The target is a Colicin D immunity protein domain-containing protein from Halobacteria, possibly a single domain of it.

Target sequence: MNEEYVRKYTDLIREFVRGEVTATEFSTKYMNEFLDDDEIPDDEVFESLDYLFVEADAYCGPELRDDVIGGIGEAELEASATEVLEELNELLDENDR

Starting nanobody, numbered sequentially along the chain: DVQLQASGGGSVQAGGSLRLSCVASQNIYSFNNMGWYRQVPGSQRERVALIVRSSTGYAGSVEGRFTISRDNAKNSIYLQMNNLKPEDSAVYYCRAFRGRSYWGQGTQVTVSS

This is the structural model for those sequences.
Amino acid sequence: MNEEYVRKYTDLIREFVRGEVTATEFSTKYMNEFLDDDEIPDDEVFESLDYLFVEADAYCGPELRDDVIGGIGEAELEASATEVLEELNELLDENDR
Amino acid sequence: DVQLQASGGGSVQAGGSLRLSCVASQNIYSFNNMGWYRQVPGSQRERVALIVRSSTGYAGSVEGRFTISRDNAKNSIYLQMNNLKPEDSAVYYCRAFRGRSYWGQGTQVTVSS
């Protein structure tokens, strides 16, 4: 597992979980990073990153009044981001052993 | 388990076009993440194009020239490659991701000057 590759994402996710960026800023940055990524990580890392991409893509900002069909809000995105951060940190801890 | 079969490779002059096809052994409706990757001998496999739900992403070297698409009715994804360059020569692999990676066997693309 390439730890530098994983830390690129954990740094980004941590900014959002700590409240340093808005959900809109996070979803945009995360999706761009994921879509511009040209490396192929291990499947377990990719599973976590892909899951969060799908959640970020489903995020609807407060400006979208009514059509949240299939969409999620900031609280749901934050919960998913927190879960993925924990998963990635666990993988990093296993690799250090 | 899903099996992927890539085809459509071949030899072409620079500036030409090819269309790659990848047919899955199962319904691909449930796969949110599918893509095309390529590998030159001695190098790591690299992503060329990705489709995740309604979003697409391309390697910078192919953006504007390549288009990924999917056809759920035919259980297929495609890569339309236009304005091909010698540096596009590689073995191209399709990939579907659902819990793990499922890779096709690859199809050779060779672009002559």

All structures and binding effects described here came from computation, and none was measured.

## Trial 1

F97Y with G99L ranked far lower than the starting design, which remained the reference. In the binder's CDR3, F97 had rested against target D43, F46 and E47, and the backbone of G99 had hydrogen-bonded to target E47. The variant could not be placed reliably. An added hydroxyl or a less flexible backbone may have disturbed the loop.

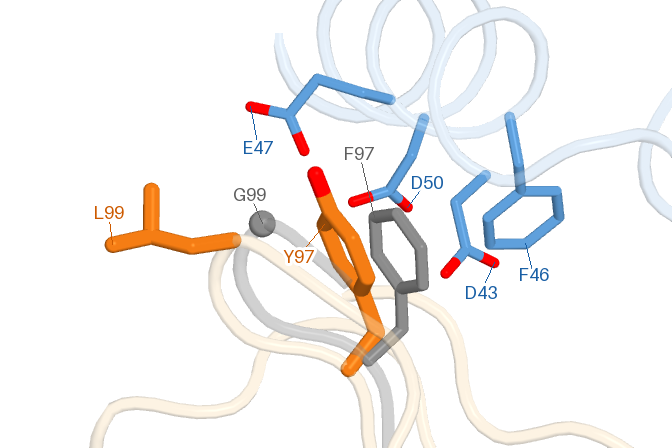
F97Y and G99L overlaid on the earlier pose near target D43, F46, E47 and D50, with old side chains gray, new ones orange and target residues blue. The close-ups each come from a single predicted structure, whose polar contacts are dashed; the text goes by what most predictions agree on, which may be fewer bonds.

## Trial 2

G57S and F97L made predicted binding much weaker, leaving no dependable pose. Binder G57, in CDR2, had only grazed target L35. Leucine at 97 kept the hydrophobic character but gave up the flat ring that had met target F46, though either mutation could have been responsible.

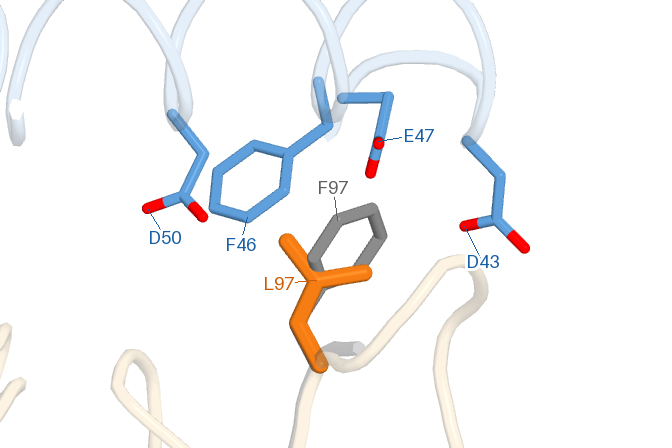
F97L overlaid on the earlier pose, beside target D43, F46, E47 and D50.

## Trial 3

Pairing G57S with G99N was predicted to be very harmful. No credible complex emerged to show what became of the bond from binder G99 to target E47. Both mutations removed a glycine, so the loops may have needed backbone angles that other residues adopt poorly.

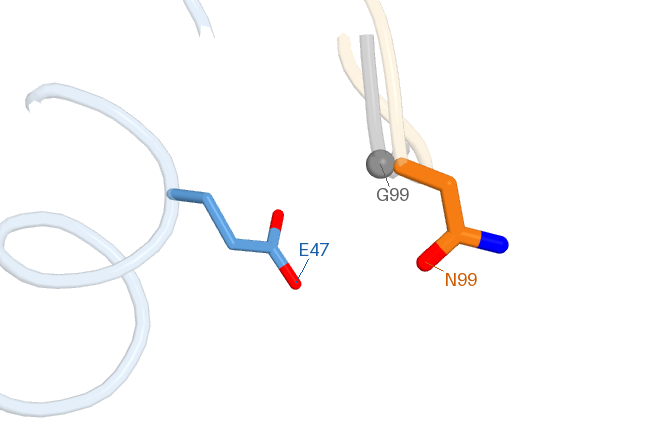
G99N overlaid on the earlier pose, next to target E47.

## Trial 4

L50I with R100K ranked higher and became the reference. In CDR2, binder L50 had leaned on target F34, whereas isoleucine lightly brushed F34, L35 and F46. In CDR3, lysine kept arginine's positive charge and its marginal contact with target D43. These modest differences did not explain the gain.

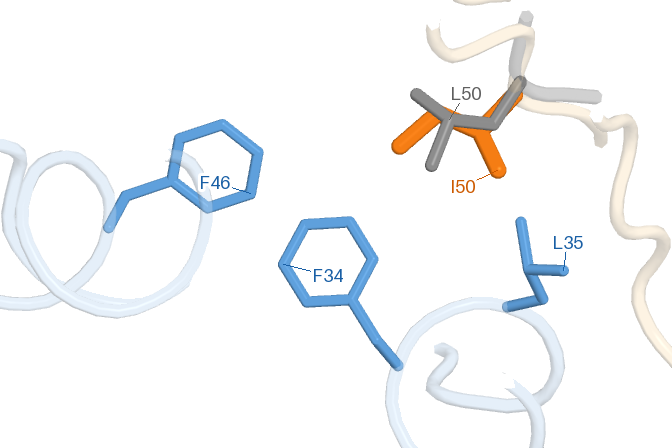
L50I with target F34, L35 and F46.

## Trial 5

With G57R and R95F, predicted binding was far weaker and the pose uncertain. In the reference, R95 of the binder's CDR3 formed a salt bridge with target D43 and lay against F46. Phenylalanine could not supply that charge pairing, while arginine at 57 added considerable bulk near target L35.

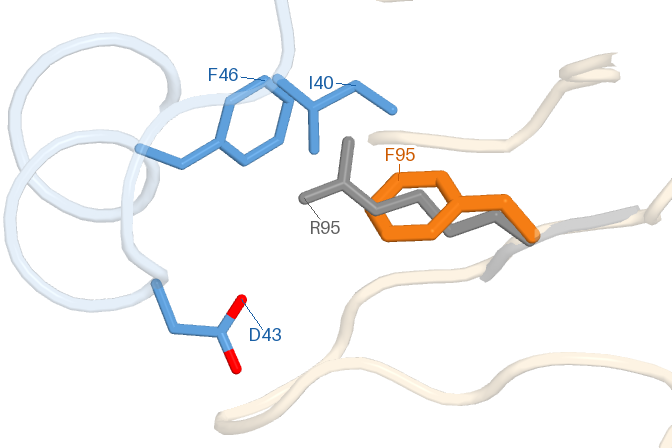
R95F overlaid on the earlier pose, among target I40, D43 and F46.

## Trial 6

The combination of N32I and R95L also ranked far lower, with no trustworthy placement. Binder N32, in CDR1, had made only glancing contact with target V54. The likelier cost was the loss of R95's salt bridge to target D43, as in the previous trial, although neither trial changed R95 alone.

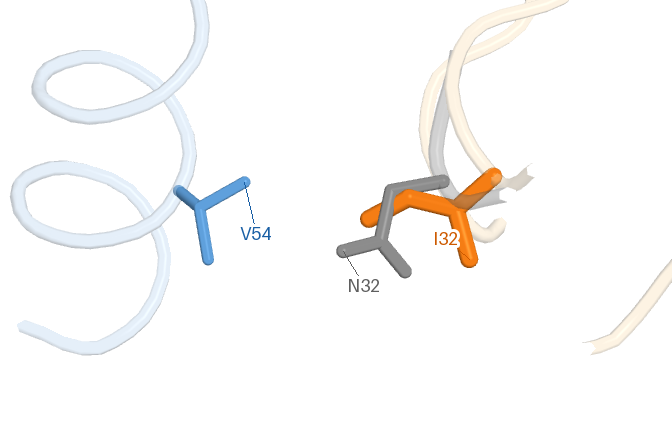
N32I overlaid on the earlier pose, near target V54.

## Trial 7

V52M and S55L together were predicted to be very harmful. In CDR2, binder V52 had contacted target F53, and S55 had contacted L35 and F53. Larger hydrophobic side chains looked chemically reasonable for this patch, but the variant found no convincing pose, and the old contacts did not say why.

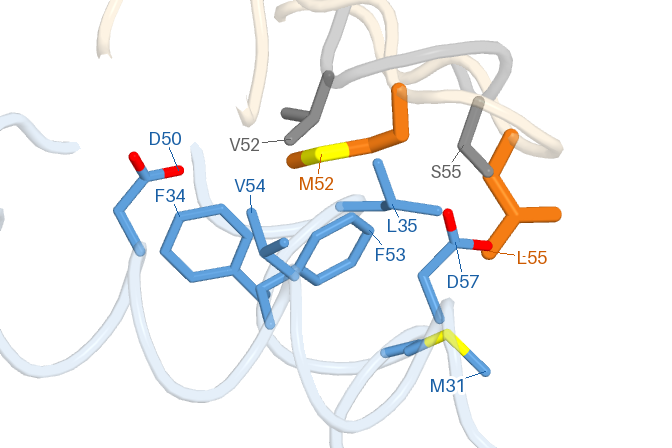
S55L and V52M with target M31, F34, L35, D50, F53, V54 and D57.

## Trial 8

Predicted binding became much weaker with R53N and G57K. Binder R53, in CDR2, had lain against target V54 and D57, forming a salt bridge with the latter. Asparagine was shorter and neutral, and lysine displaced the glycine beside target L35. Without a reliable pose, their effects could not be told apart.

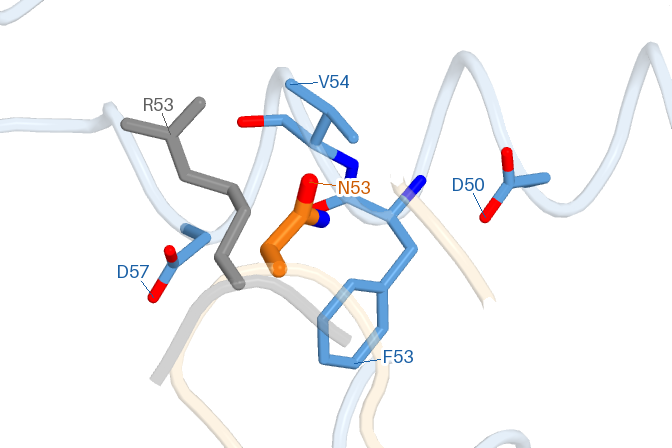
R53N overlaid on the earlier pose, near target D50, F53, V54 and D57.

## Trial 9

N32D with S55W ranked higher, and both were carried forward in the new reference. Binder W55 kept serine's contacts with target L35 and F53, extended to M31 and D57, and hydrogen-bonded to D57. An indole suits such a site, offering a broad face to hydrophobic residues and an NH to a carboxylate. Binder D32 lost its faint touch on target V54 and made no lasting contact, so tryptophan was the more plausible source of the gain.

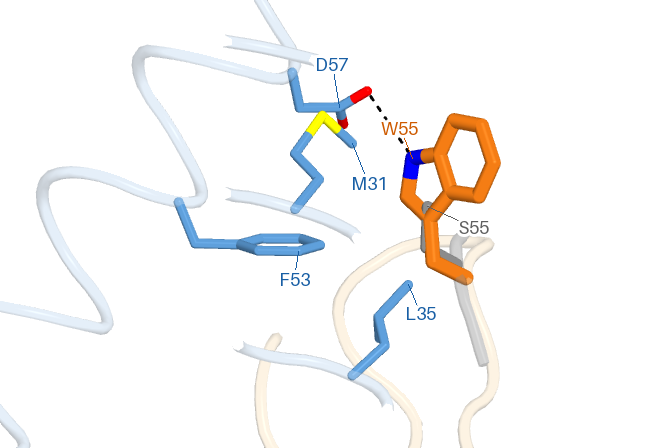
S55W with target M31, L35, F53 and D57.

## Trial 10

G57L plus K100L ranked far below the reference and could not be positioned with confidence. The original binder residues had only skimmed target L35 and D43, respectively. Removing a positive charge near an acidic surface may have mattered. However, every variant that replaced G57 had fared badly, suggesting a need for glycine, although each carried a second mutation.

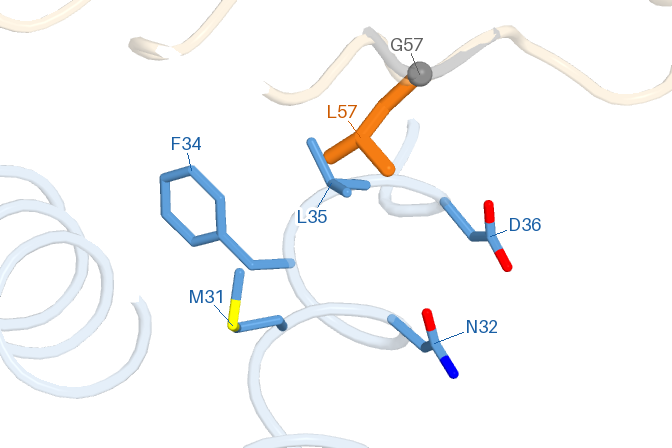
G57L overlaid on the earlier pose, near target M31, N32, F34, L35 and D36.

## Trial 11

R53H and W55Y gave weaker predicted binding. Binder Y55 reproduced tryptophan's contacts with target M31, L35, F53 and D57, including the hydrogen bond. H53 met target F53 and V54 but lost the salt bridge to D57, a plausible cost, though tyrosine's smaller ring may also have contributed. Elsewhere, binder V52 gained contact with target F34, and binder N33 stopped packing against target D50.

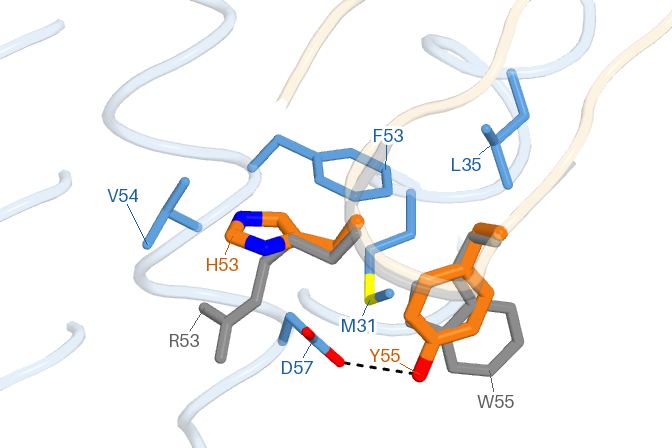
W55Y and R53H with target M31, L35, F53, V54 and D57.

## Trial 12

Introducing K100Y and S101Y was predicted to be very harmful, and no dependable complex resulted. In CDR3, binder S101 had hydrogen-bonded to target D43 through both backbone and side chain, with K100 at the fringe of the same residue. Tyrosine probably put its hydroxyl too far out to stand in for serine, and the lysine's charge was gone too.

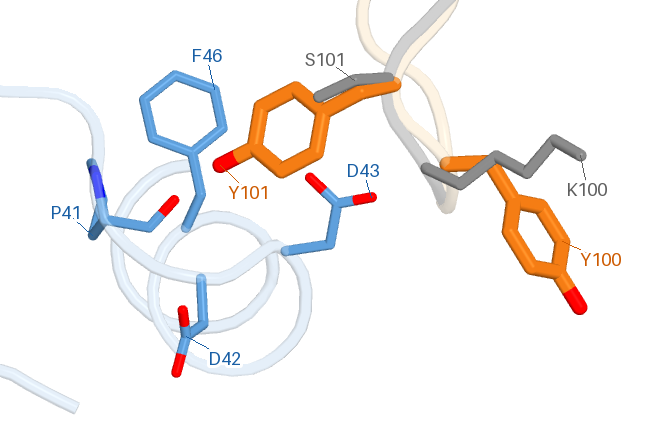
S101Y and K100Y overlaid on the earlier pose, near target P41, D42, D43 and F46.

## Trial 13

F97V with S101Y ranked far lower, again with an uncertain pose. Valine offered much less surface than binder F97 had presented to target D43, F46 and E47, and tyrosine again removed the short serine that bonded to D43. Either could have unsettled CDR3.

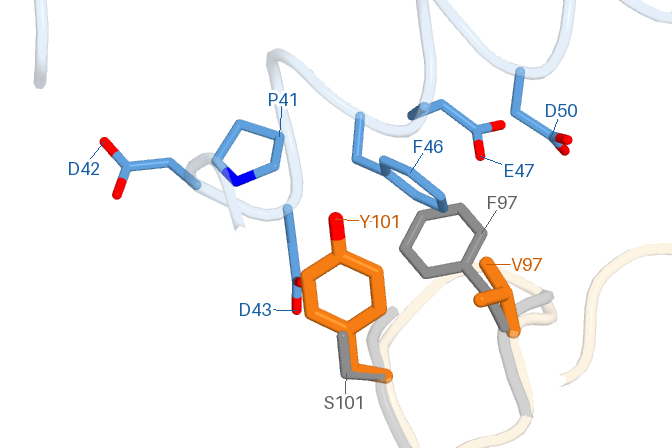
F97V and S101Y overlaid on the earlier pose, near target P41, D42, D43, F46, E47 and D50.

## Trial 14

For I50W and R53M, predicted binding was weaker. Binder W50 settled against target L35 and hydrogen-bonded to its backbone, while binder V52 gained contacts with F34 and L35. M53 reached target F53, V54 and D57 but could not form the salt bridge. Binder framework residue R47 also lost its hydrogen bonds to the backbone of target F34 and D38, and its contact with D37. The polar losses apparently outweighed the added packing.

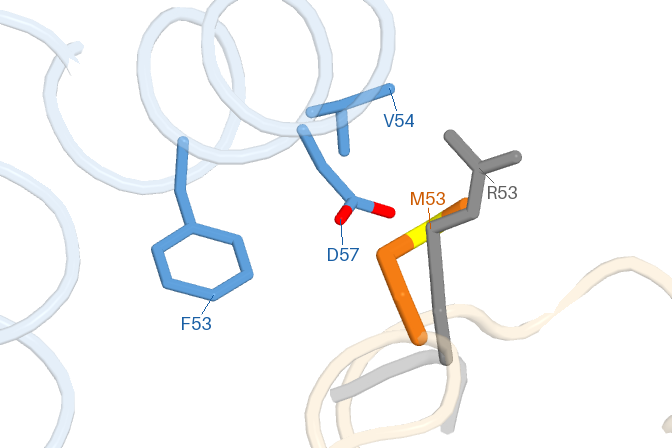
R53M with target F53, V54 and D57.

## Trial 15

N33L together with T56V ranked far lower, leaving the binding mode unresolved. Binder N33, in CDR1, had sat by target F46 and hydrogen-bonded to D50, which leucine's side chain could not do. T56, in CDR2, had scarcely reached target L35. Each mutation removed a polar group, and neither was tested alone.

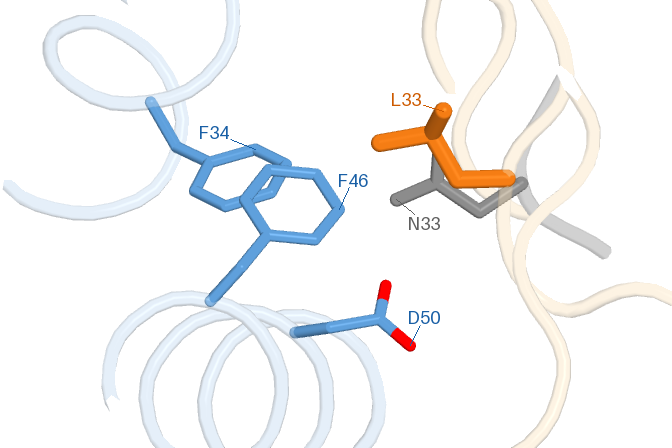
N33L overlaid on the earlier pose, near target F34, F46 and D50.

## Trial 16

N33E with V52M ranked higher and became the reference. Binder M52 retained valine's contact with target F53 and extended to D57, so methionine was acceptable in this setting despite trial 7. E33 gave up asparagine's contacts with target F46 and D50 and placed a negative charge near D50, which would ordinarily be unfavorable.

The pose also shifted. Binder D32, Y37 and Q44 gained contacts with target V54, F46 and E39, respectively, while binder R47 stopped packing against D37 and D38, and binder R53 left V54. Binder R95 now formed a salt bridge with target D50, perhaps offsetting the repulsion. The gain may have come from this rearrangement and could not be assigned to either mutation.

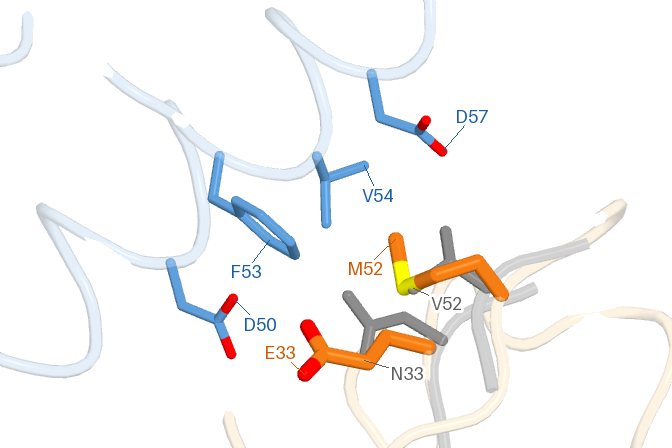
N33E and V52M with the old binder overlaid on the new pose, near target D50, F53, V54 and D57.

## The final design

The best design carried N32D, N33E, L50I, V52M, S55W and R100K. It ranked far higher than the start, and its interface was predicted with confidence.

Final sequence: DVQLQASGGGSVQAGGSLRLSCVASQNIYSFDEMGWYRQVPGSQRERVAIIMRSWTGYAGSVEGRFTISRDNAKNSIYLQMNNLKPEDSAVYYCRAFRGKSYWGQGTQVTVSS

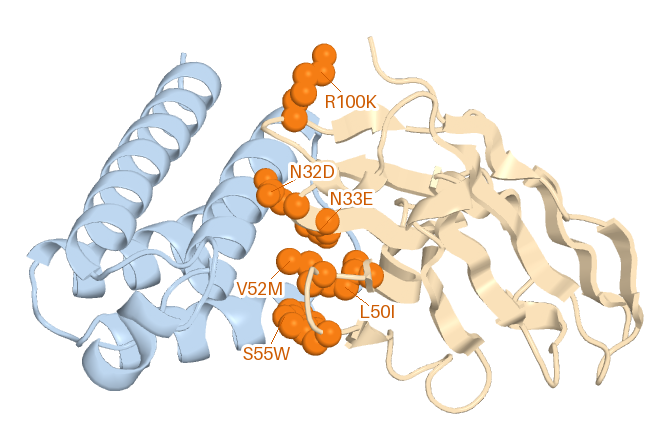
The whole final complex, with the target pale blue, the binder pale orange and side chains that differ from the start as orange spheres.

## What the predictions favor

The predictions favored hydrophobic coverage of the target's helices, combined with polar partners for its acidic residues. Binder I50, M52 and W55 gathered around target F53, with W55 also covering L35 and bonding to D57. Position 55 appeared to suit a large aromatic hydrogen-bond donor.

In CDR3, the favored binder residues were a positive R95, an aromatic F97 and a small polar S101. In the final pose, R95 met target F46 and D50, F97 lay against D50, Y51 and V54, and S101 bonded to E47. The binder's framework contributed too: Y37, R45 and W103 surrounded target I40, while Q44 and R47 bonded to the target backbone at I40 and at F34, D37 and D38, respectively.

The predictions argued against replacing binder G57 or G99, removing the charge of R95, altering F97, or putting tyrosine at 101. Replacing R53 also accompanied lower rankings, although its salt bridge was absent from the final pose. Because mutations always came in pairs, these cautions remained inferences about individual positions.